# Substitutions in a minibinder against a DUF1659 domain-containing protein

The target was a DUF1659 domain-containing protein from *Lactobacillus*.

Target sequence: MAQTAELVGRKAKFVMGTKLVKGGQYNFTLQNLKEDATPDNVYAIGEALAEVFDASCDEIYTVDDSRVISQD

Starting binder sequence: MLVAAKLLKDGNVLFVFFDEKDRTFYLNILSKDGKPLLAGEIEIKKDFDIEAGKSIMRKNAKPYKEAYEKYGDKAEEYYEEFQ

Modelled complex:
């Protein structure tokens, strides 16, 4: 008998340096990140966003939201 | 509306859409074969200069035309599924 975690949501946060907002920094949050997205996938997205928005991608985070469930 | 498309270094294609109603950027990533890999939305803050952002993305439109010709229809379908 063991407890498991069921992934119920993923998102990525990209801390961007940009002139498009006051203060020069903005977090882009990619909602609904697929379960099988790899760190390499997320990094490539950050690079593309930096180029598309003419910004710098300073930090990248993933956030996983999991529900603890009991299985037999 | 599609605002940008970018060929990524790994050969996948990023599409960025903007919905004027929601004031939200949406993302789709397709494989080089057109297979949907990722979908999501970018939340923007009230003070984000949307028109400046669109203008910058239009300057980078060169990869967009090539990617749109190859994968635009699939990206539109995938984006609509995500909605």
């Amino acid at each position: 008998m063991a407890q498991t975690a069921e992934l119920v949501g993923r998102k990525a946060k990209f801390v961007m340096g940009t002139k498009l907002v006051k203060g020069g920094q903005y977090n882009f949050t990619l909602q609904n990140l697929k379960e099988d997205a790899t760190p390499d996938n997320v990094y490539a997205i950050g690079e593309a966003l930096a180029e598309v928005f003419d910004a710098s991608c300073d930090e990248i985070y993933t956030v996983d939201d999991s529900r603890v469930i009991s299985q037999d | 509306m599609l605002v940008a498309a970018k060929l990524l270094k790994d050969g996948n294609v990023l599409f960025v859409f903007f919905d004027e109603k929601d004031r939200t950027f949406y993302l789709n990533i397709l494989s080089k074969d057109g297979k949907p890999l990722l979908a999501g939305e970018i939340e923007i803050k009230k003070d984000f200069d949307i028109e400046a952002g669109k203008s910058i993305m239009r300057k980078n439109a060169k990869p967009y035309k090539e990617a749109y010709e190859k994968y635009g229809d699939k990206a539109e379908e995938y984006y609509e599924e995500f909605q």

Every structure and every verdict on binding below was computed; none was measured.

## L27K, A39K, E41L and I56R

The first candidate carried L27K, A39K, E41L and I56R on the starting design, and it ranked lower. Binder Leu27 and Ala39, on strands 3 and 4, had touched target Leu30, and Glu41 had shared a backbone hydrogen bond with Gln31. Ile56, on helix 1, had packed on Leu20, Phe53 and Asp54. The modelled complex had no reliable pose, so the new contacts cannot be read. Charge placed against apolar residues is a plausible cause, but the four substitutions were not separated. The starting design remained the current lead.

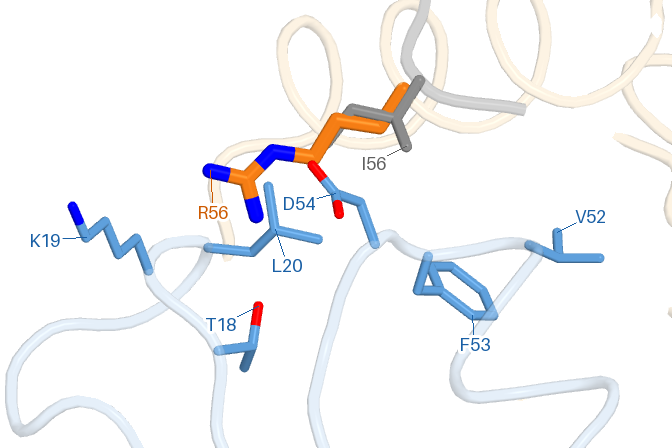
Close-up of I56R, with the old side chain in gray, the new one in orange and target residues Thr18, Lys19, Leu20, Val52, Phe53 and Asp54 in blue. The close-ups each come from a single predicted structure, whose polar contacts are dashed; the discussion ignores those that don't recur across predictions.

## F48Y

The single substitution F48Y left predicted binding essentially unchanged. Phe48 lies in the loop after strand 4, where it packed on target Leu20, Val21, Tyr26, Phe28 and Phe53. Tyr48 kept the first three and lost both phenylalanines, while binder Ile42 picked up Phe53. The added hydroxyl probably suits an apolar pocket less well, yet the ring still filled much of it. F48Y was not carried forward.

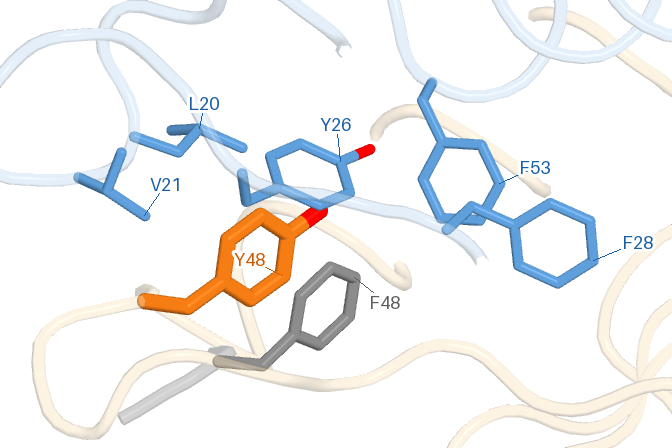
Close-up of F48Y with target residues Leu20, Val21, Tyr26, Phe28 and Phe53.

## E41T, A52E and G53A

E41T, on strand 4, was combined with A52E and G53A at the start of helix 1, and the set was predicted to stabilize the complex. Thr41 only grazed Thr29, Leu30 and Gln31, giving up the backbone hydrogen bond with Gln31. On the helix, Glu52 now packed on Leu20, and Ala53 on Leu20 and Phe53, where both predecessors had made only slight contact. The extra methyl of Ala53 may have helped cover this apolar patch, although no variant isolated it. All three substitutions entered the current lead.

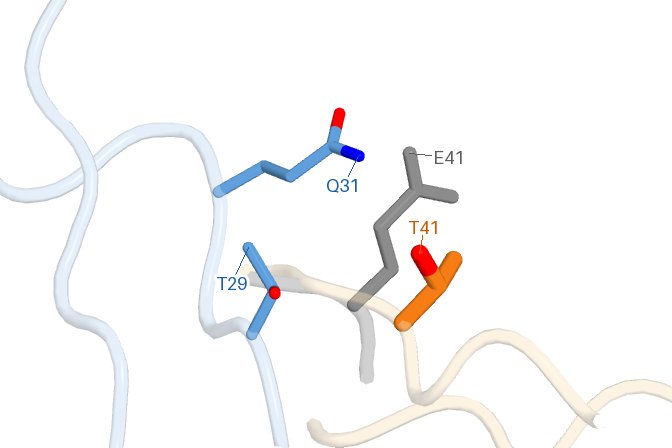
Close-up of E41T with target residues Thr29 and Gln31.

## L38M, F48I, M57L and F82S

With L38M, F48I, M57L and F82S together, the candidate ranked level with the current lead. Met38, on strand 4, kept Leu33 and Lys34 and added Ile45. Ile48 lost Phe28 but held Leu20, Val21 and Tyr26, and Leu57 preserved the helix 1 contacts with Val52 and Phe53. Ser82, on helix 2, gave up a slight touch on Asn32. Swapping one apolar side chain for another probably cost little at the first three positions. None of the four was kept.

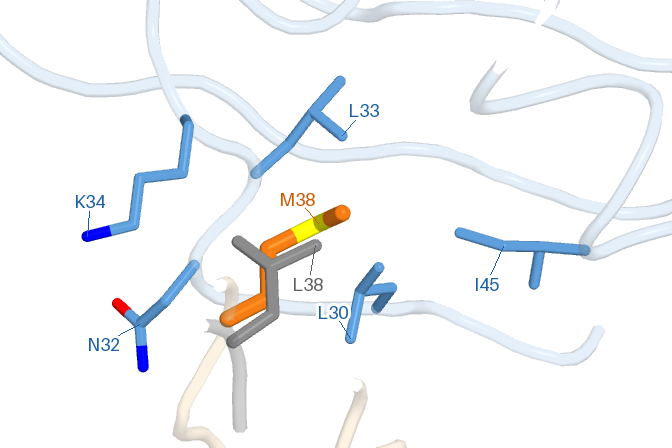
Close-up of L38M with target residues Leu30, Asn32, Leu33, Lys34 and Ile45.

## A4T, P36V, L38I and I56L

The next candidate combined A4T, P36V, L38I and I56L, and its predicted binding was stronger. Ile38 packed on Leu33, Ala37, Asn41 and Ile45, whereas Leu38 had reached only Leu33 and Lys34. Leu56 exchanged Asp54 for Leu20 while keeping Phe53. Thr4 lost a faint contact with Val52, and Val36 gained one with Lys34. The broader apolar contact at position 38 is a reasonable explanation, but the set was tested only as a whole. It outweighed the loss of a salt bridge between binder Lys9 and target Glu47, and all four substitutions were carried forward.

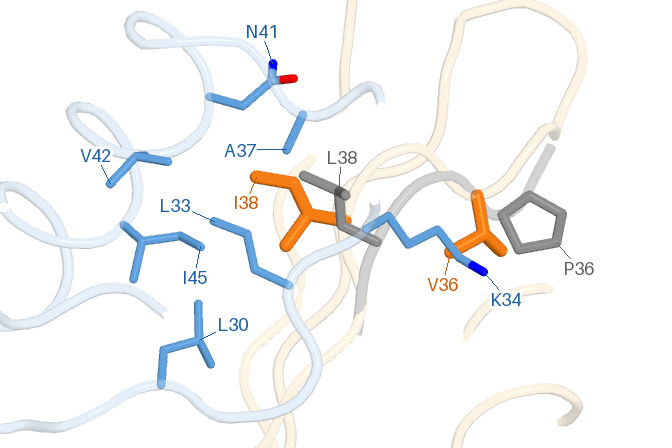
Close-up of L38I and P36V, the old binder laid onto the new pose, with target residues Leu30, Leu33, Lys34, Ala37, Asn41, Val42 and Ile45.

## L14Y, I38M and G40S

L14Y, I38M and G40S were introduced together and were expected to hurt binding. On strand 2, Tyr14 reached Ala44 and Ala48 as well as Ile45. On strand 4, Ser40 packed on Leu30, and its side chain hydrogen-bonded to the backbone of Gln31. Met38, however, lost Leu33, Ala37 and Asn41, keeping Ile45 and adding Leu30. That narrower contact may have contributed, but the gains elsewhere leave the lower rank largely unexplained. The current lead stood.

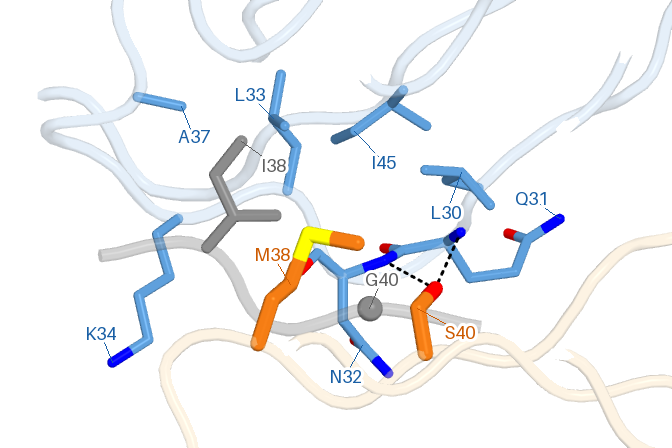
Close-up of I38M and G40S with target residues Leu30, Gln31, Asn32, Leu33, Lys34, Ala37 and Ile45.

## F25L, I29L, E43K and Y64H

F25L, I29L, E43K and Y64H formed a candidate that was superior by the score. On strand 3, Leu25 still packed on Phe53 and Leu29 still packed on Asn41. Lys43, on strand 4, formed a backbone hydrogen bond to Tyr26, where Glu43 had made only slight contact. His64 lay away from the target, as Tyr64 had. Elsewhere, binder Lys6 packed on Glu51, and the Asn60 side chain bonded to that residue's backbone. These added polar contacts may account for the gain, though no single substitution can claim it. All four joined the current lead.

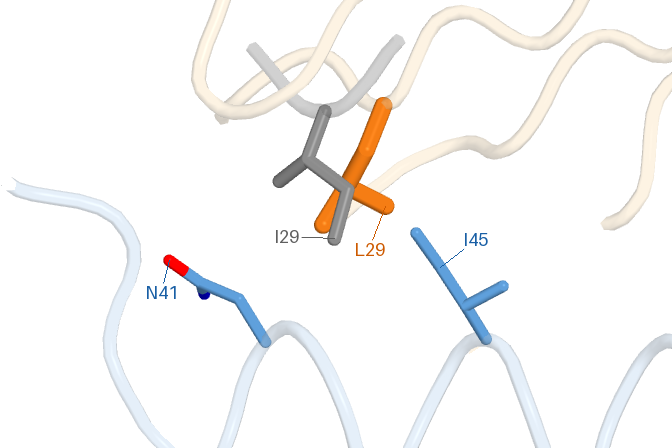
Close-up of I29L with target residues Asn41 and Ile45.

## L37F, K43P, F48Q and D49M

L37F, K43P, F48Q and D49M were tried as a set, with no clear change in predicted binding. Phe37 made only slight contact, as Leu37 had. Pro43 lost the backbone hydrogen bond to Tyr26 but packed on Gln31. Gln48 replaced broad apolar packing with a side-chain hydrogen bond to the backbone of Leu20. Met49 lost the backbone pairing with Leu20, yet packed on Leu20, Tyr26, Phe28 and Phe53. Apolar Met49 may have made up for polar Gln48. The set was set aside.

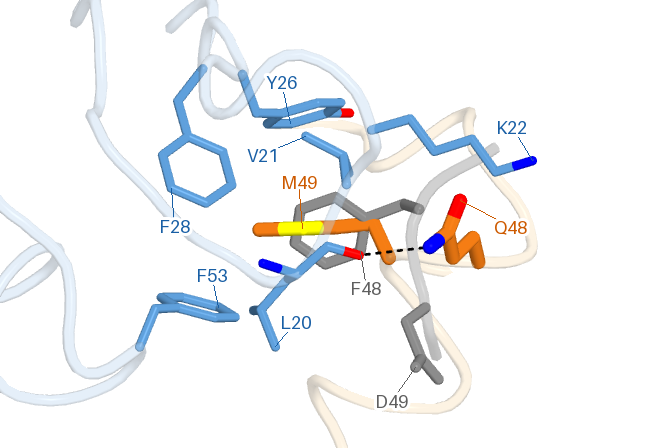
Close-up of D49M and F48Q with target residues Leu20, Val21, Lys22, Tyr26, Phe28 and Phe53.

## Y79R

Y79R was tested alone, and the candidate ranked about equal to the current lead. Position 79 lies on helix 2, and neither Tyr79 nor Arg79 touched the target. With no contact at stake, even a change from an aromatic ring to a positive charge had little to act on. Tyr79 was retained.

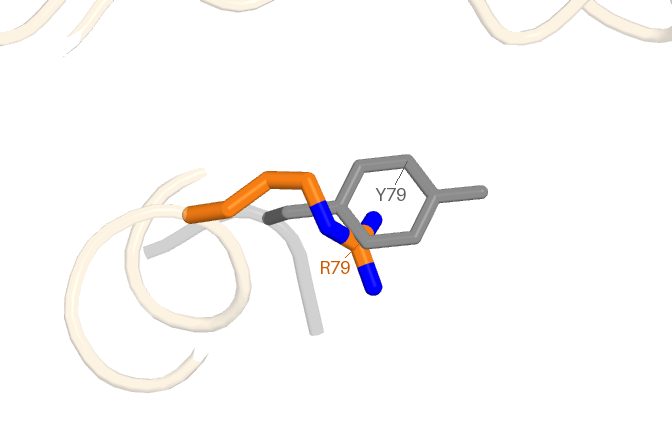
Close-up of Y79R, with no target residue close enough to be drawn.

## I42L, F48S, L56E and A61W

The candidate with I42L, F48S, L56E and A61W was predicted to destabilize the complex severely. Before the change, Ile42 on strand 4 packed on Phe28, Thr29 and Leu30. Phe48 covered Leu20, Val21, Tyr26 and Phe28, Leu56 lay on Leu20, Phe53 and Asp54, and Ala61 grazed Val52. No dependable pose emerged afterwards. Small, polar Ser48 and charged Glu56 both suit apolar surroundings poorly, and Glu56 would also sit near the like charge of Asp54. Their separate costs are unknown, and the current lead did not change.

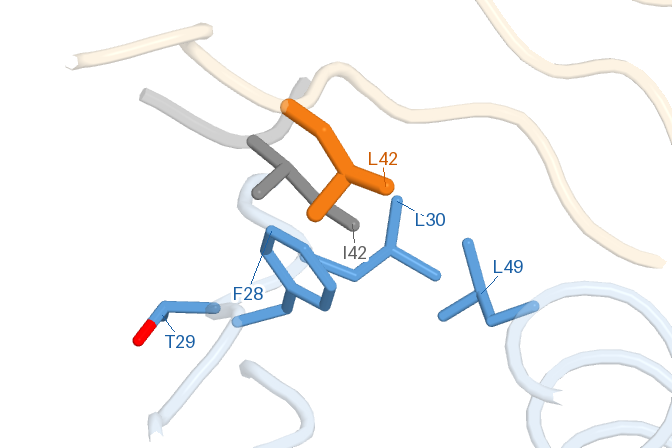
Close-up of I42L with target residues Phe28, Thr29, Leu30 and Leu49.

## L27F, I42H and A53F

L27F, I42H and A53F gave a candidate with weaker predicted binding. Phe27 kept Leu30 and Leu49 and added Ile45, while Phe53 held the Leu20 and Phe53 contacts of Ala53. His42 gained hydrogen bonds to Tyr26 and to the backbone of Thr29, but no longer packed on Leu30. A polar ring in place of an aliphatic side chain may have been unfavorable there, though most local contacts looked no poorer. The three were dropped.

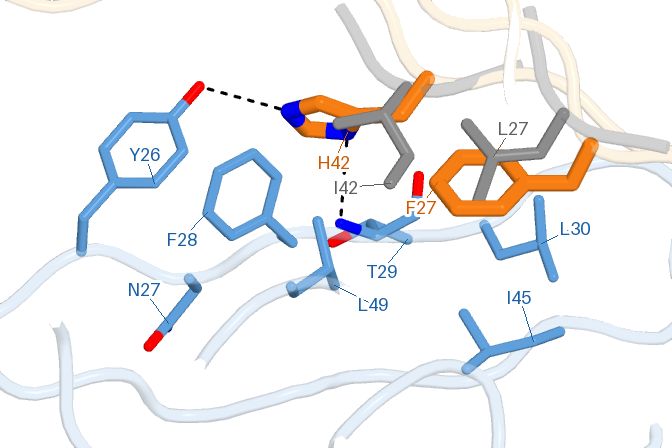
Close-up of I42H and L27F with target residues Tyr26, Asn27, Phe28, Thr29, Leu30, Ile45 and Leu49.

## N12L, L14M and K45V

N12L and L14M on strand 2 were joined by K45V in the loop, and the outcome was a near tie. Leu12 moved from a slight touch on Asn41 to one on Ala44, and Met14 packed more firmly on Ile45 and Ala48. Val45 lost its packing on Tyr26 but kept the hydrogen bond, which the binder's backbone makes. That bond's survival may explain why losing the lysine side chain cost so little. The current lead was unchanged.

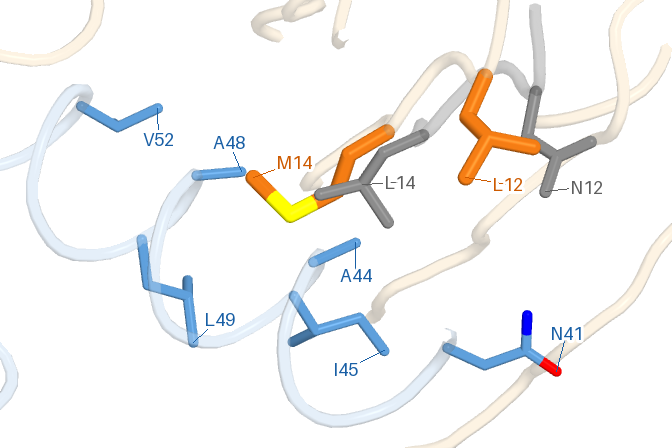
Close-up of L14M and N12L with target residues Asn41, Ala44, Ile45, Ala48, Leu49 and Val52.

## I38A, K45R and F48Q

I38A, K45R and F48Q were combined, and the candidate ranked far lower. Ala38 retained only light contact with Leu33, Lys34, Ala37 and Ile45. Arg45 lost the backbone hydrogen bond to Tyr26, and Gln48 touched Tyr26 alone, through packing and a hydrogen bond. The backbone pairing of binder Asp49 with Leu20 also disappeared. Lost apolar surface at positions 38 and 48 is a likely contributor, but the shares cannot be divided. Nothing was carried forward.

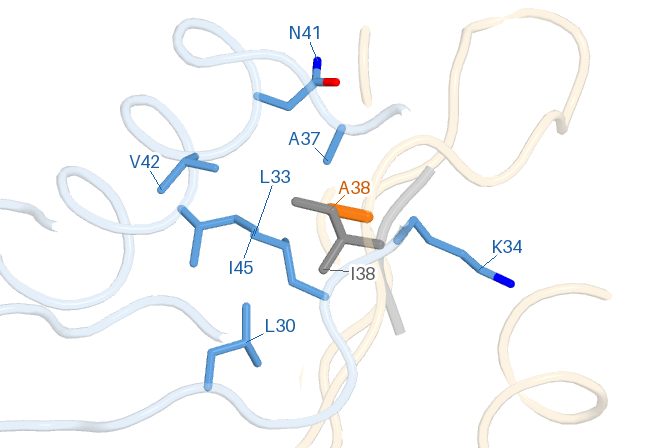
Close-up of I38A with target residues Leu30, Leu33, Lys34, Ala37, Asn41, Val42 and Ile45.

## F48L

F48L, made alone, was expected to help. Leu48 packed on the same four target residues as Phe48: Leu20, Val21, Tyr26 and Phe28. Around it, binder Val3 gained Val52 and Leu14 gained Ile45, while Leu27 exchanged Leu30 for Ile45. The smaller aliphatic side chain may simply fit this loop pocket better. Here the benefit belongs to one substitution, and Leu48 became part of the current lead.

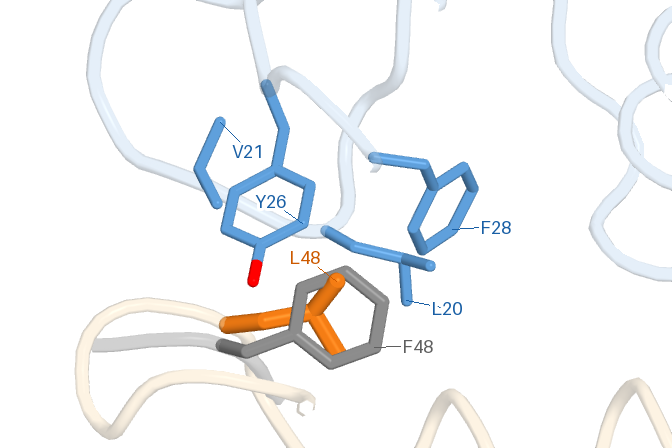
Close-up of F48L with target residues Leu20, Val21, Tyr26 and Phe28.

## D33N, I44L and E81K

D33N, I44L and E81K followed as a group, and the candidate ranked higher. Leu44, in the loop after strand 4, packed on Phe28, where Ile44 had only brushed Tyr26. Leu48 lost Phe28 in exchange. Positions 33 and 81 touched the target neither before nor after. The apolar contact of Leu44 is the only direct gain visible, so it is a natural but unproven explanation. All three substitutions were carried forward.

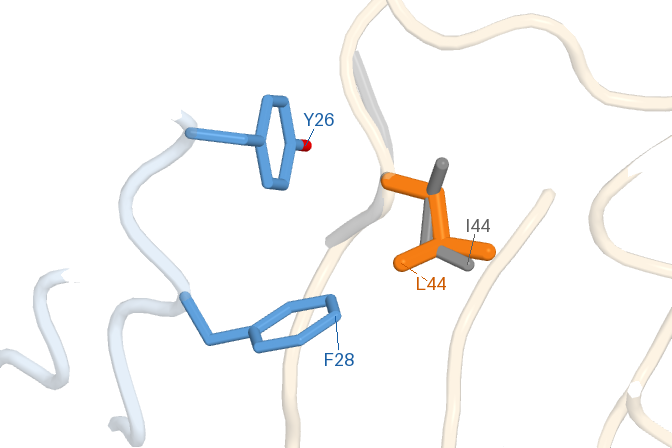
Close-up of I44L with target residues Tyr26 and Phe28.

## L37M, I42W, K45W and L48W

A candidate bearing L37M, I42W, K45W and L48W was far inferior to the current lead. Trp42 kept Phe28 and added Tyr26, but lost Thr29, Leu30 and Leu49. Trp45 gave up the backbone hydrogen bond to Tyr26, and Trp48 exchanged Tyr26 for Phe53. Met37 still made only slight contact. Three bulky aromatic side chains probably could not be accommodated without disturbing their neighbors, as Leu44 also lost Phe28. The current lead held.

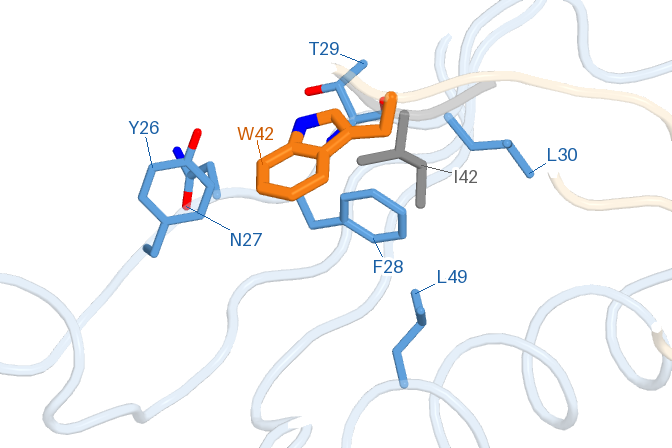
Close-up of I42W with target residues Tyr26, Asn27, Phe28, Thr29, Leu30 and Leu49.

## L14M, L27A, T41F and L56F

L14M, L27A, T41F and L56F were predicted, as a set, to weaken binding. Met14 gained Ala44 and Ala48, and Phe41 kept the backbone pairing with Gln31 while packing on Gln31 and Asn32. Phe56 retained Leu20, Phe53 and Asp54. Ala27 was left with slight contact to Leu30 and Ile45, and nearby Asn60 lost its hydrogen bonds to Glu51 and Asp54. The smaller side chain at 27 and the lost polar contacts may both have mattered. The set was rejected.

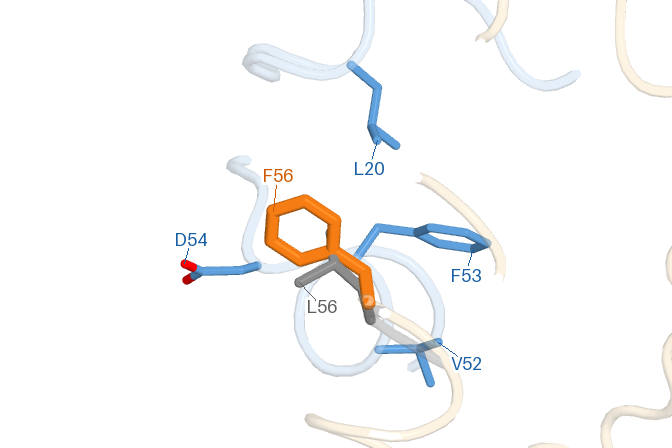
Close-up of L56F with target residues Leu20, Val52, Phe53 and Asp54.

## E52T, A53K, L56F and M57F

Four helix 1 substitutions, E52T, A53K, L56F and M57F, made a candidate that ranked lower. Thr52 and Lys53 lost all steady contact with the target, including the packing of Ala53 on Leu20 and Phe53. Phe56 lost Asp54, whereas Phe57 kept Val52 and Phe53. Asn60 again lost its bonds to Glu51 and Asp54. A charged Lys53 in place of a small apolar residue is one plausible cause among several. The current lead was retained.

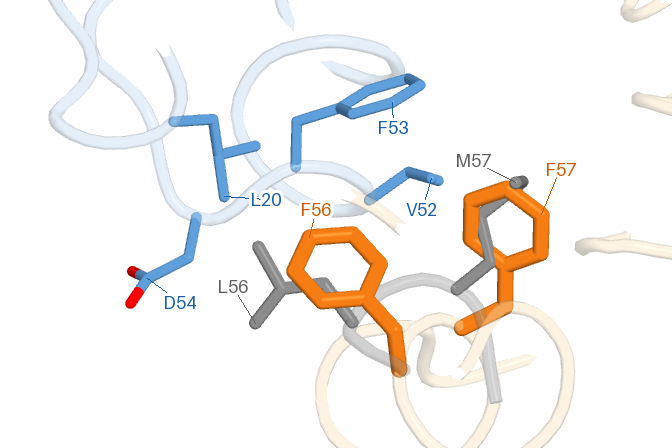
Close-up of L56F and M57F with target residues Leu20, Val52, Phe53 and Asp54.

## The final design

The best design overall was therefore the one completed by D33N, I44L and E81K, and it ranked far above the starting binder.

Final binder sequence: MLVTAKLLKDGNVLFVFFDEKDRTLYLNLLSKNGKVLIAGTIKLKKDLDIEEAKSLMRKNAKPHKEAYEKYGDKAEEYYEKFQ

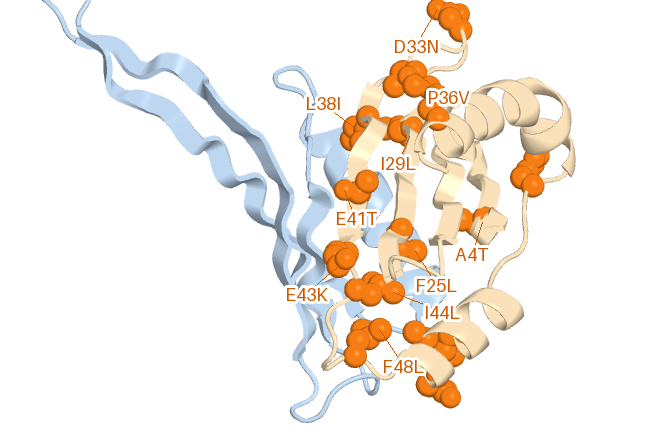
The whole final complex, with the target in pale blue, the binder in pale orange and the side chains that differ from the start as orange spheres.

## What this target wants from a binder

The predictions favor an apolar core with polar contacts around it. On strand 4, Ile38 covers Leu33, Ala37, Asn41 and Ile45, and Ile42 covers Phe28, Thr29, Leu30 and Leu49. Sets that put alanine or methionine in place of Ile38, or leucine, histidine or tryptophan in place of Ile42, all ranked lower. In the following loop, leucine is favored at 48, the clearest lesson because F48L was tested alone. Leu44, facing Phe28, has only grouped support.

On helix 1, the predictions favor Leu56 and small Ala53 against Leu20 and Phe53, with Met57 on Val52 and Phe53. Charge at 53 or 56, and phenylalanine at 53, 56 or 57, appeared only in sets that ranked lower, so caution is advised there without certainty about each change. The same holds for lysine, phenylalanine or alanine in place of Leu27 on strand 3.

Around this core, Lys6 and Lys59 pair with the acidic Glu51 and Asp54, and the Asn60 side chain bonds to Asp54 and to the backbone of Glu51 and Val52. These three residues were never varied, so keeping them is a prudent inference. Backbone hydrogen bonds to Leu20, Tyr26 and Gln31 also seem worth preserving, although some candidates lost one without a clear penalty.